Design review of a nanobody against a YlxR domain-containing protein

The target was a YlxR domain-containing protein from the Terrabacteria group.

Target sequence: MSPKHVPLRKCIGCQTMKAKRDLIRIVATPDGAIRIDPTGKAAGRGAYLCPTVACFELALKRKALERALKRPVPAEIWDSVKRQLEGTAHG

Starting nanobody, numbered sequentially along the chain: QLQLVESGGGLVQAGGSMRLSCAASRNSNILSMGWHRQAPGKQRELVAKILYRSITYADSVKGRFTISRDNTKNTVYLQMNSLKVEDTAVYYCAAFDTETLKEYWGQGTQVTVSS

Folding the sequences together gives this model.
């Protein structure tokens, strides 16, 4: 049985409403760090992105994540997540 | 440090099935989990990866292998059906840790498919 009430969030890349559980949450934690929050439970201001390279690239180009989190987003965060989404093996 | 423990490997006849499991030492901050394999004399290759609901399979295993993940236990499974001798390899579990931004690897489990 599929639930009819699923929390929705807007992907800041493609601007489409999606189920919250299907989106990557990036959070600005109270201590000032930017983190990837796979559980959705970390405290702080969050922004949501589809788990696709296209949406990450759109968000980066538009600086949408930085505006939503009110913090610079370290390049290491972008590079790491992009690599994981491309499915490239790294050894 | 994140530790990964594989189980379920062994010897199986061609055409048979086998299920691998991999448990992570903690249940938080894991973005993706997956399986790679390395056959003798070959480079390690991706077999399957799961990130949220996005799943990737190597072409050589599509339709035969199925990856699944229990996020409540930080455990990933690989169901391998219709096994071929060419599937013989050491299978490694991998997981991406969002705190360290590093990929971590298990020790590997041998899968041997006999004709």
């Amino acid at each position: 049985m599929s639930p009819k009430h699923v929390p929705l969030r807007k992907c800041i890349g493609c601007q489409t409403m999606k189920a919250k559980r299907d989106l990557i949450r990036i959070v600005a934690t109270p201590d000032g760090a930017i983190r990837i929050d796979p559980t959705g439970k970390a405290a702080g201001r969050g922004a949501y992105l589809c788990p696709t390279v296209a949406c990450f690239e759109l968000a980066l180009k538009r600086k949408a994540l930085e505006r939503a989190l009110k913090r610079p987003v370290p390049a290491e965060i972008w590079d790491s997540v992009k690599r994981q989404l491309e499915g490239t093996a790294h050894g | 440090q994140l530790q990964l423990v594989e189980s379920g490997g062994g010897l199986v006849q061609a055409g048979g099935s086998m299920r691998l499991s991999c448990a992570a030492s903690r249940n938080s901050n894991i973005l993706s989990m997956g399986w790679h394999r390395q056959a003798p004399g070959k480079q390690r290759e991706l077999v399957a990866k799961i990130l949220y609901r996005s799943i990737t399979y190597a072409d050589s295993v599509k339709g035969r292998f199925t990856i699944s993940r229990d996020n409540t236990k930080n455990t990933v499974y690989l169901q391998m059906n219709s096994l071929k001798v060419e599937d013989t390899a050491v299978y490694y579990c991998a997981a991406f840790d969002t705190e360290t931004l590093k990929e971590y690897w298990g020790q590997g489990t041998q899968v041997t498919v006999s004709s």

All structures and binding outcomes described here were predicted by computation, and none was measured.

1. The first candidate swapped S to M at position 32, in the binder's CDR1, and was predicted to bind worse. S32 had hydrogen bonded to target Q84, which methionine only grazed. Although binder R53 gained contact with target R21, the longer side chain probably fitted poorly beside Q84.

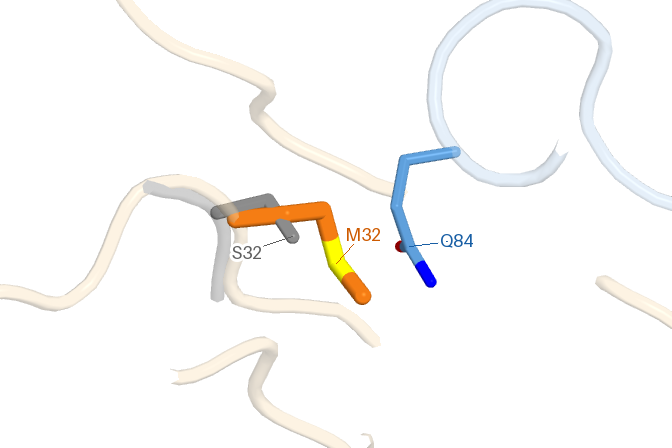
S to M at position 32 beside target Q84, with the old side chain gray, the new one orange and the target blue. Each close-up shows one of several predicted models, with close polar atoms joined by dashes; the description keeps to bonds found in a majority of the models.

2. Swapping I to W at position 30, in CDR1, was disfavored by the calculation. Either side chain merely brushed target P38, and binder R53 again picked up target R21. These contacts did not explain the decline.

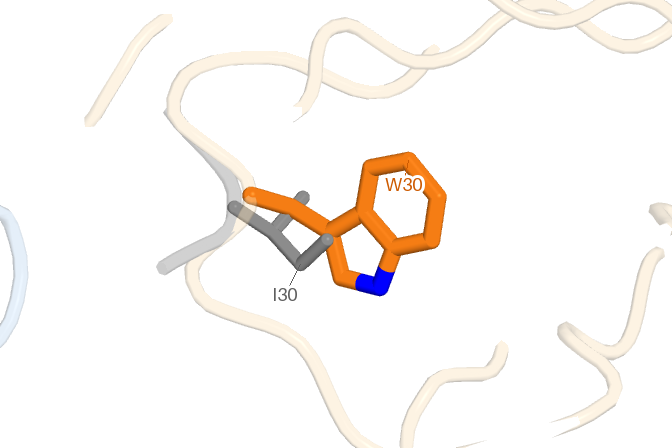
I to W at position 30, with no target residue near enough to draw.

3. With S to N at position 54, in CDR2, the candidate outperformed the starting design in silico and became the parent sequence. Serine had made no consistent contact, whereas asparagine rested against target P51 and hydrogen bonded to its backbone. The longer amide side chain apparently reached a partner that the hydroxyl could not.

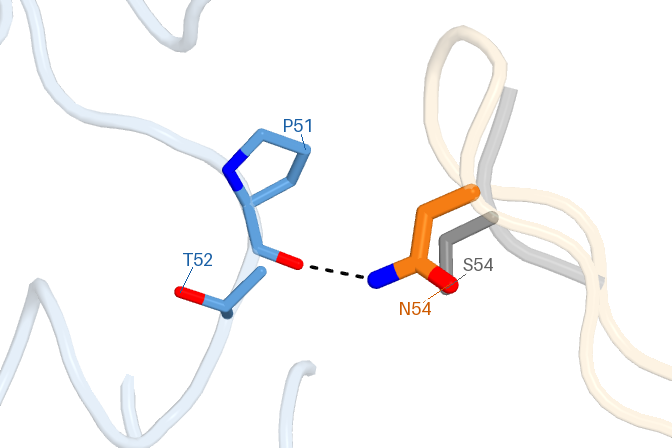
S to N at position 54, with target P51 and T52.

4. A swap of L to V at position 51, in CDR2, left the nanobody less likely to bind, by the model. Leucine had lain against target I24 and Q84, while valine met target L85 instead. Binder Y52 gained a hydrogen bond to the backbone of target L23, but the shorter valine probably filled the space less well.

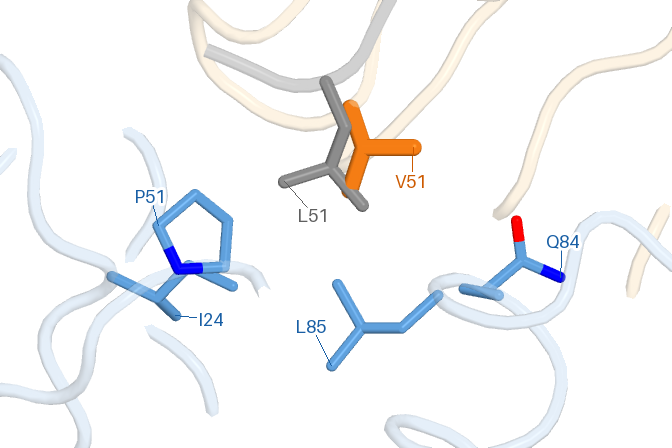
L to V at position 51, with target I24, P51, Q84 and L85.

5. The candidate with N to D at position 29, in CDR1, was predicted to bind about as well as the parent sequence, which was retained. Aspartate turned a glancing contact with target P38 into a firmer one, but brought negative charge near target D37. The two effects may have cancelled.

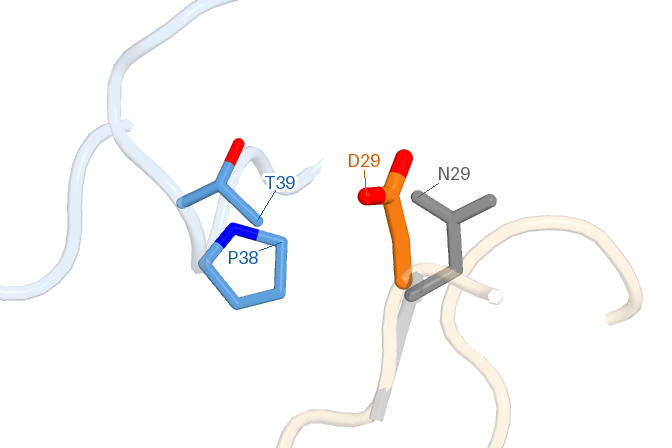
N to D at position 29, with target P38 and T39.

6. Two CDR3 swaps, T to M at position 98 and E to Y at position 103, were together strongly disfavored by the calculation. T98 had sat against target I36 and P38, and E103 had skimmed target Q84. The candidate could not be placed reliably on the target, so its contacts were unknown, and neither swap could be blamed alone.

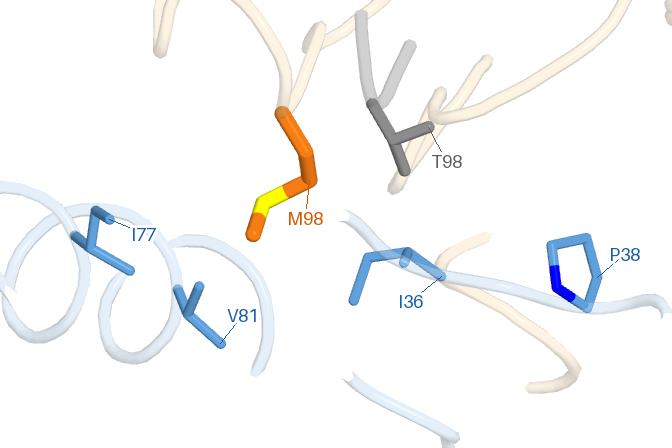
T to M at position 98, with target I36, P38, I77 and V81.

7. Combining T to Q at position 56, in CDR2, with F to N at position 96, in CDR3, gave a candidate predicted to bind far worse. Q56 brushed target L85, where threonine had lacked a stable contact. N96 kept phenylalanine's contact with target Q84 but lost target S80.  Binder L51 also left Q84, although binder L31 gained target P38 and binder K49 bonded to the target backbone at R83 and E86. Losing the broad aromatic ring was a plausible cause, but was not tested separately.

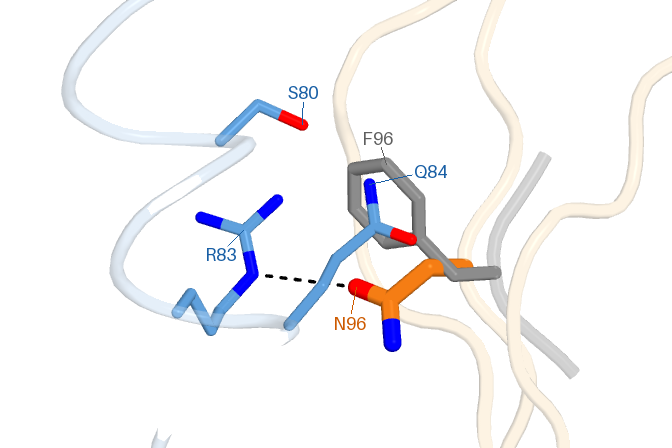
F to N at position 96, with target S80, R83 and Q84.

8. The swap of L to W at position 31, in CDR1, underperformed badly in silico. Leucine had touched target I36 and Q84, and tryptophan kept these while adding target I24, P38 and V81. The bulky ring may have crowded a space that leucine already fitted, so that wider contact brought no benefit.

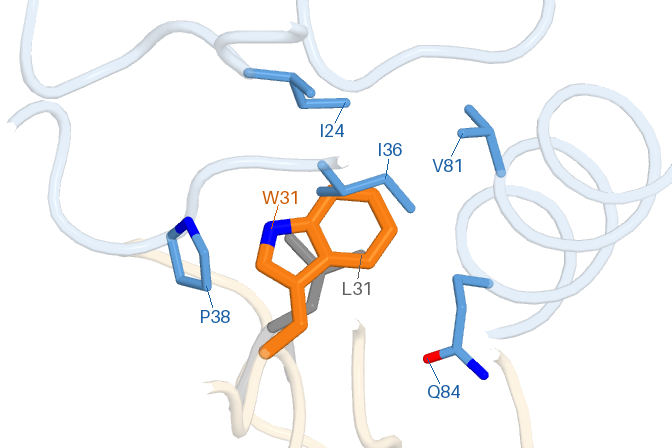
L to W at position 31, with target I24, I36, P38, V81 and Q84.

9. Changing S to K at position 32 made binding much less likely, by the model. Lysine still hydrogen bonded to target Q84, but binder L31 lost that residue, binder R53 lost its salt bridge to target D22, and binder N54 lost its bond to target P51. Binder Y52 and L101 gained target P38 and S80, respectively. This suggested that accommodating a long side chain shifted the wider interface.

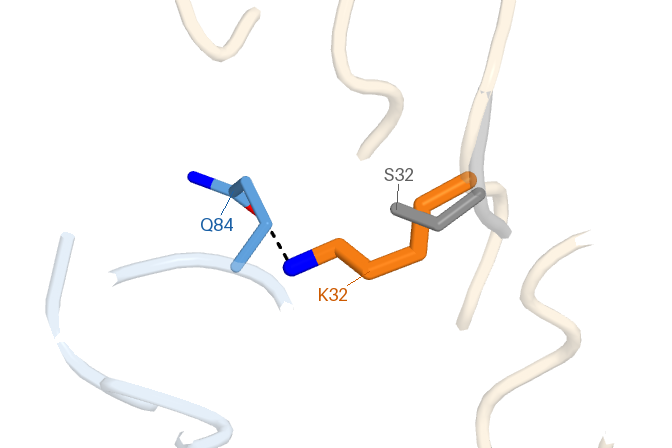
S to K at position 32, with target Q84.

10. This candidate paired Y to W at position 52, in CDR2, with E to L at position 103, and was heavily disfavored by the calculation. Tyrosine had nestled against target L23 and I24, whereas tryptophan met target D22 and P38 and hydrogen bonded to the backbone of target R21. Binder position 103 still only grazed target Q84, and binder L31 lost contact with it. Leaving the hydrophobic pair may have been costly, though the swaps were not separated.

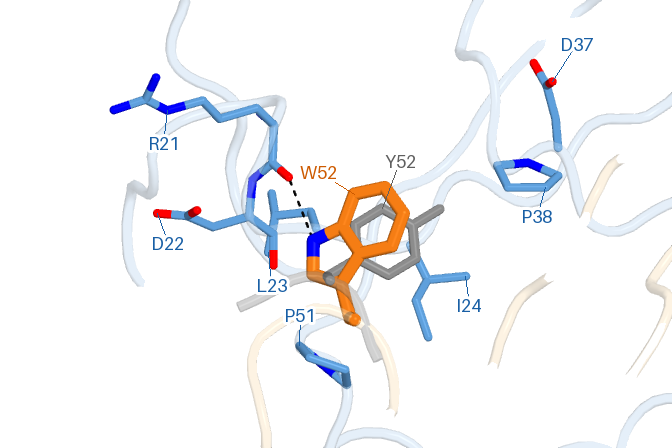
Y to W at position 52, with target residues including R21, D22, L23, I24 and P38.

11. With S to P at position 32, the nanobody was predicted to bind far worse. No trustworthy binding arrangement emerged. Proline lacks the hydroxyl that serine offered target Q84, and its rigid ring may have distorted CDR1.

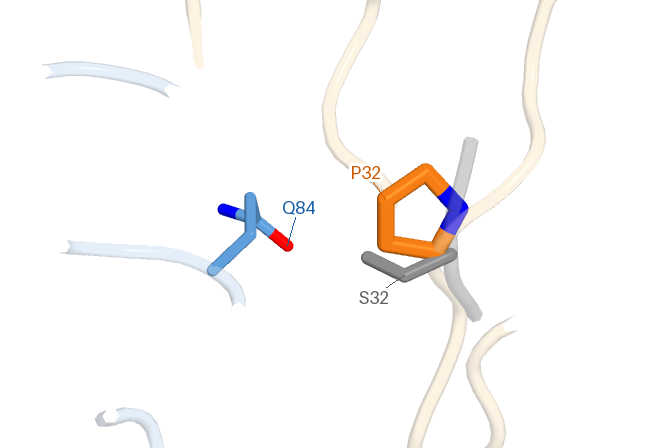
S to P at position 32 near target Q84, with the variant laid onto the earlier design's pose.

12. A candidate carrying I to D at position 30 and T to W at position 98 greatly underperformed in silico. I30 had lightly touched target P38, and T98 had rested on target I36 and P38, but the new complex was too uncertain to interpret. Both candidates that enlarged position 98 had now fared poorly, hinting at limited room, although each carried a second swap.

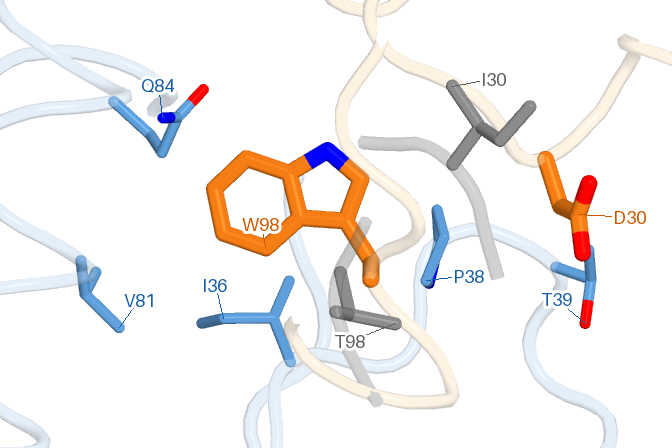
T to W at position 98 and I to D at position 30, with target I36, P38, T39, V81 and Q84.

13. Swapping K to Y at position 49, in CDR2, was favored by the calculation, and it joined N54 in the parent sequence. Lysine had hydrogen bonded to the backbone of target Q84. Tyrosine kept that bond, also bonded to the Q84 side chain and lay against target G87, so a ring with a polar tip seemed to suit this helix end.

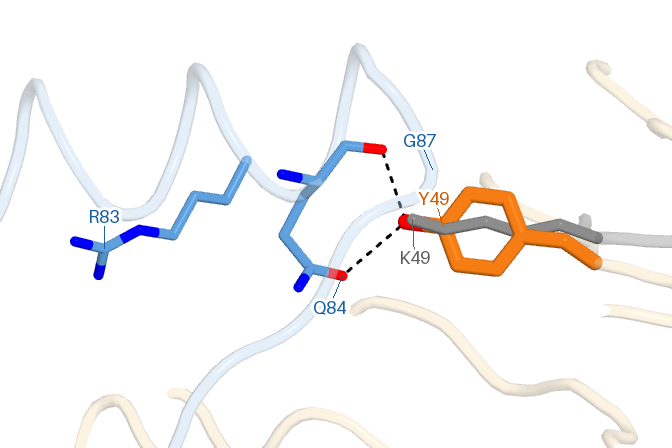
K to Y at position 49, with target R83, Q84 and G87.

14. The next candidate combined Y to K at position 49 with R to S at position 53, both in CDR2, and was predicted to bind better, becoming the parent sequence. The restored lysine gave up target G87 but pressed against target Q84, bonding to its backbone and side chain. R53 had formed a salt bridge with target D22 while lying near the positive target R21, whereas serine only brushed target P51. Since this sequence differed from candidate 3 only at position 53, serine accounted for the gain over that design, perhaps by easing repulsion or crowding.

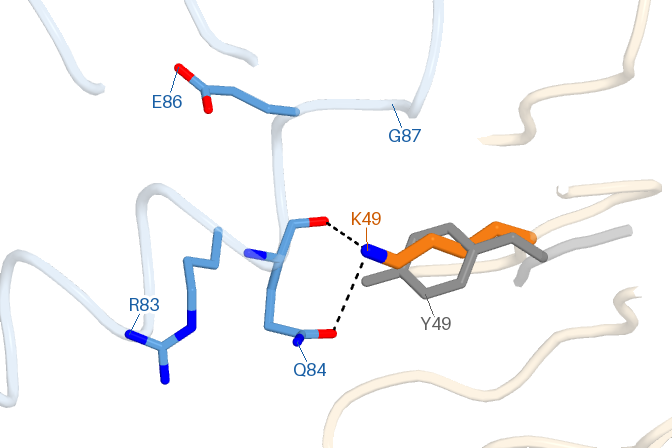
Y to K at position 49, with target R83, Q84, E86 and G87.

15. Together, Y to M at position 52 and S to T at position 53 were neither favored nor disfavored by the calculation, and were not kept. Methionine held target L23 and I24 and exchanged target D22 and P51 for P38. Threonine traded a faint touch on P51 for a hydrogen bond to D22. Binder L51 gained target I24, while binder K49 lost packing against target Q84 and binder N54 lost its backbone bond to P51. Gains and losses apparently balanced.

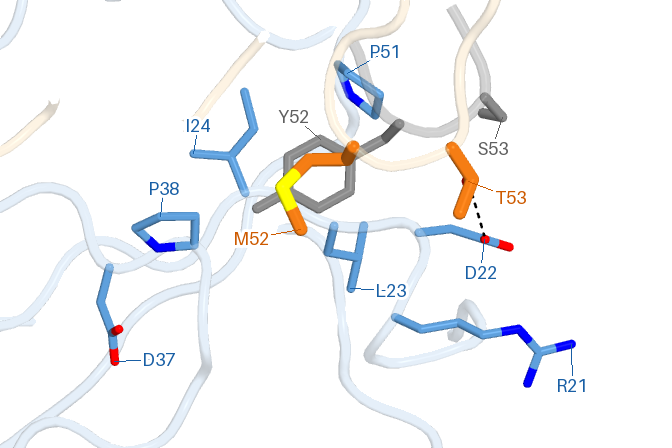
Y to M at position 52 and S to T at position 53, with target residues including D22, L23, I24, P38 and P51.

16. Swapping S to N at position 32 along with L to Y at position 101, in CDR3, made the candidate far less likely to bind, by the model. N32 bonded to the backbone of target Q84 instead of its side chain, and position 101 moved from target E76 to S80. Binder L31 lost target I36 and Q84, and binder K49 lost its bond to the Q84 backbone. Binder S28 and L31 gained target P38, and binder S53 gained target D22. Either enlargement could have driven this rearrangement.

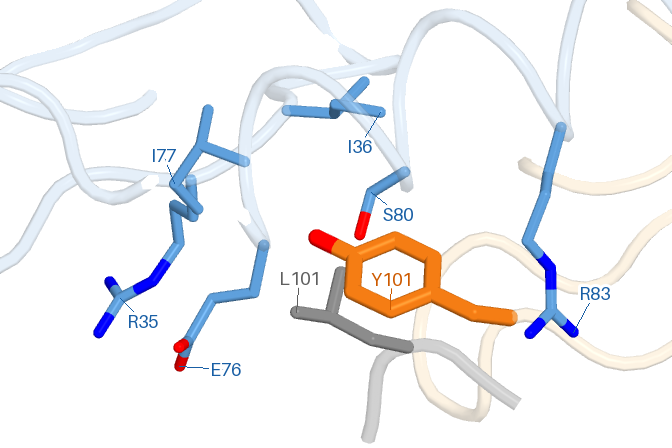
L to Y at position 101, with target residues including E76, I77 and S80.

17. The candidate with S to Y at position 32 underperformed by a wide margin in silico. It had no dependable placement on the target. An aromatic ring was probably too large for the spot where serine had met target Q84.

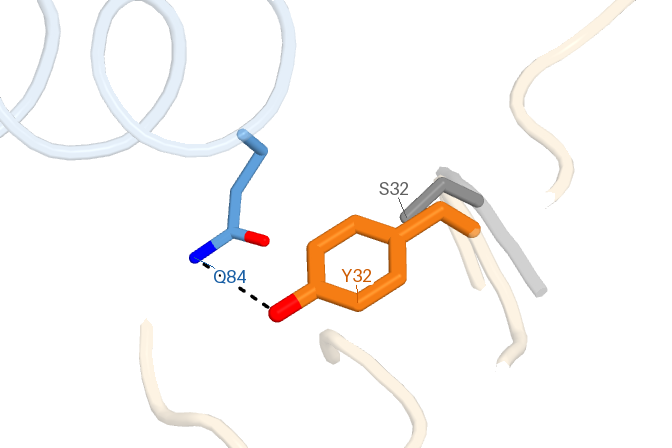
S to Y at position 32, with target Q84.

18. Two CDR1 swaps, S to G at position 28 and S to A at position 32, left predicted binding about the same, and the parent sequence stood. Position 28 grazed target T39 either way. Alanine only skimmed target Q84, whose side chain lost its hydrogen bonds to binder positions 32 and 49. This suggested that smallness mattered more at position 32 than the hydroxyl, although the glycine may have contributed.

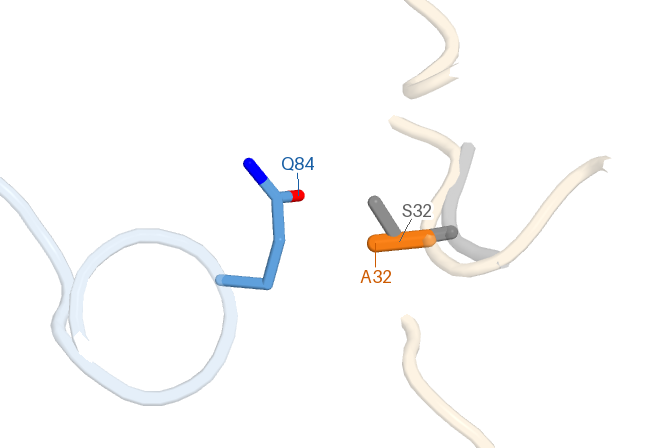
S to A at position 32, with target Q84.

The best design overall was candidate 14, which carried R to S at position 53 and S to N at position 54. It was predicted to bind far better than the starting nanobody, and its interface was modelled with confidence.

Final sequence: QLQLVESGGGLVQAGGSMRLSCAASRNSNILSMGWHRQAPGKQRELVAKILYSNITYADSVKGRFTISRDNTKNTVYLQMNSLKVEDTAVYYCAAFDTETLKEYWGQGTQVTVSS

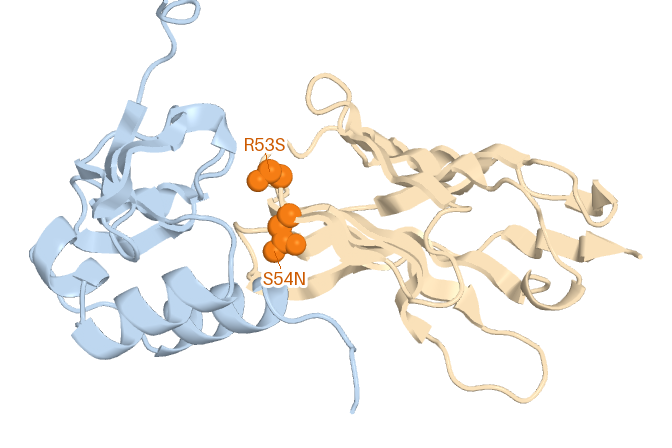
The final complex, with the target pale blue, the binder pale orange and the side chains that differ from the start as orange spheres.

The predictions favored a binder that surrounded target Q84 with L31, S32, K49, L51 and F96. Leucine was preferred to tryptophan at position 31 and to valine at 51, while position 49 accepted lysine or tyrosine, both long hydrogen bond donors. Position 32 called for serine or possibly alanine. Nearby, the model favored tyrosine, or perhaps methionine, at position 52 against target L23 and I24, a small neutral residue at 53, and asparagine at 54 to reach the backbone of target P51. In CDR3, T98 covered target I36 and P38, and L101 met target E76.

The clearest things to avoid were a large residue or proline at binder position 32 and tryptophan at 31. Tryptophan at 52, loss of the ring at 96 and extra bulk at 98 or 101 also looked unfavorable in the predictions, though only paired swaps supported those cautions.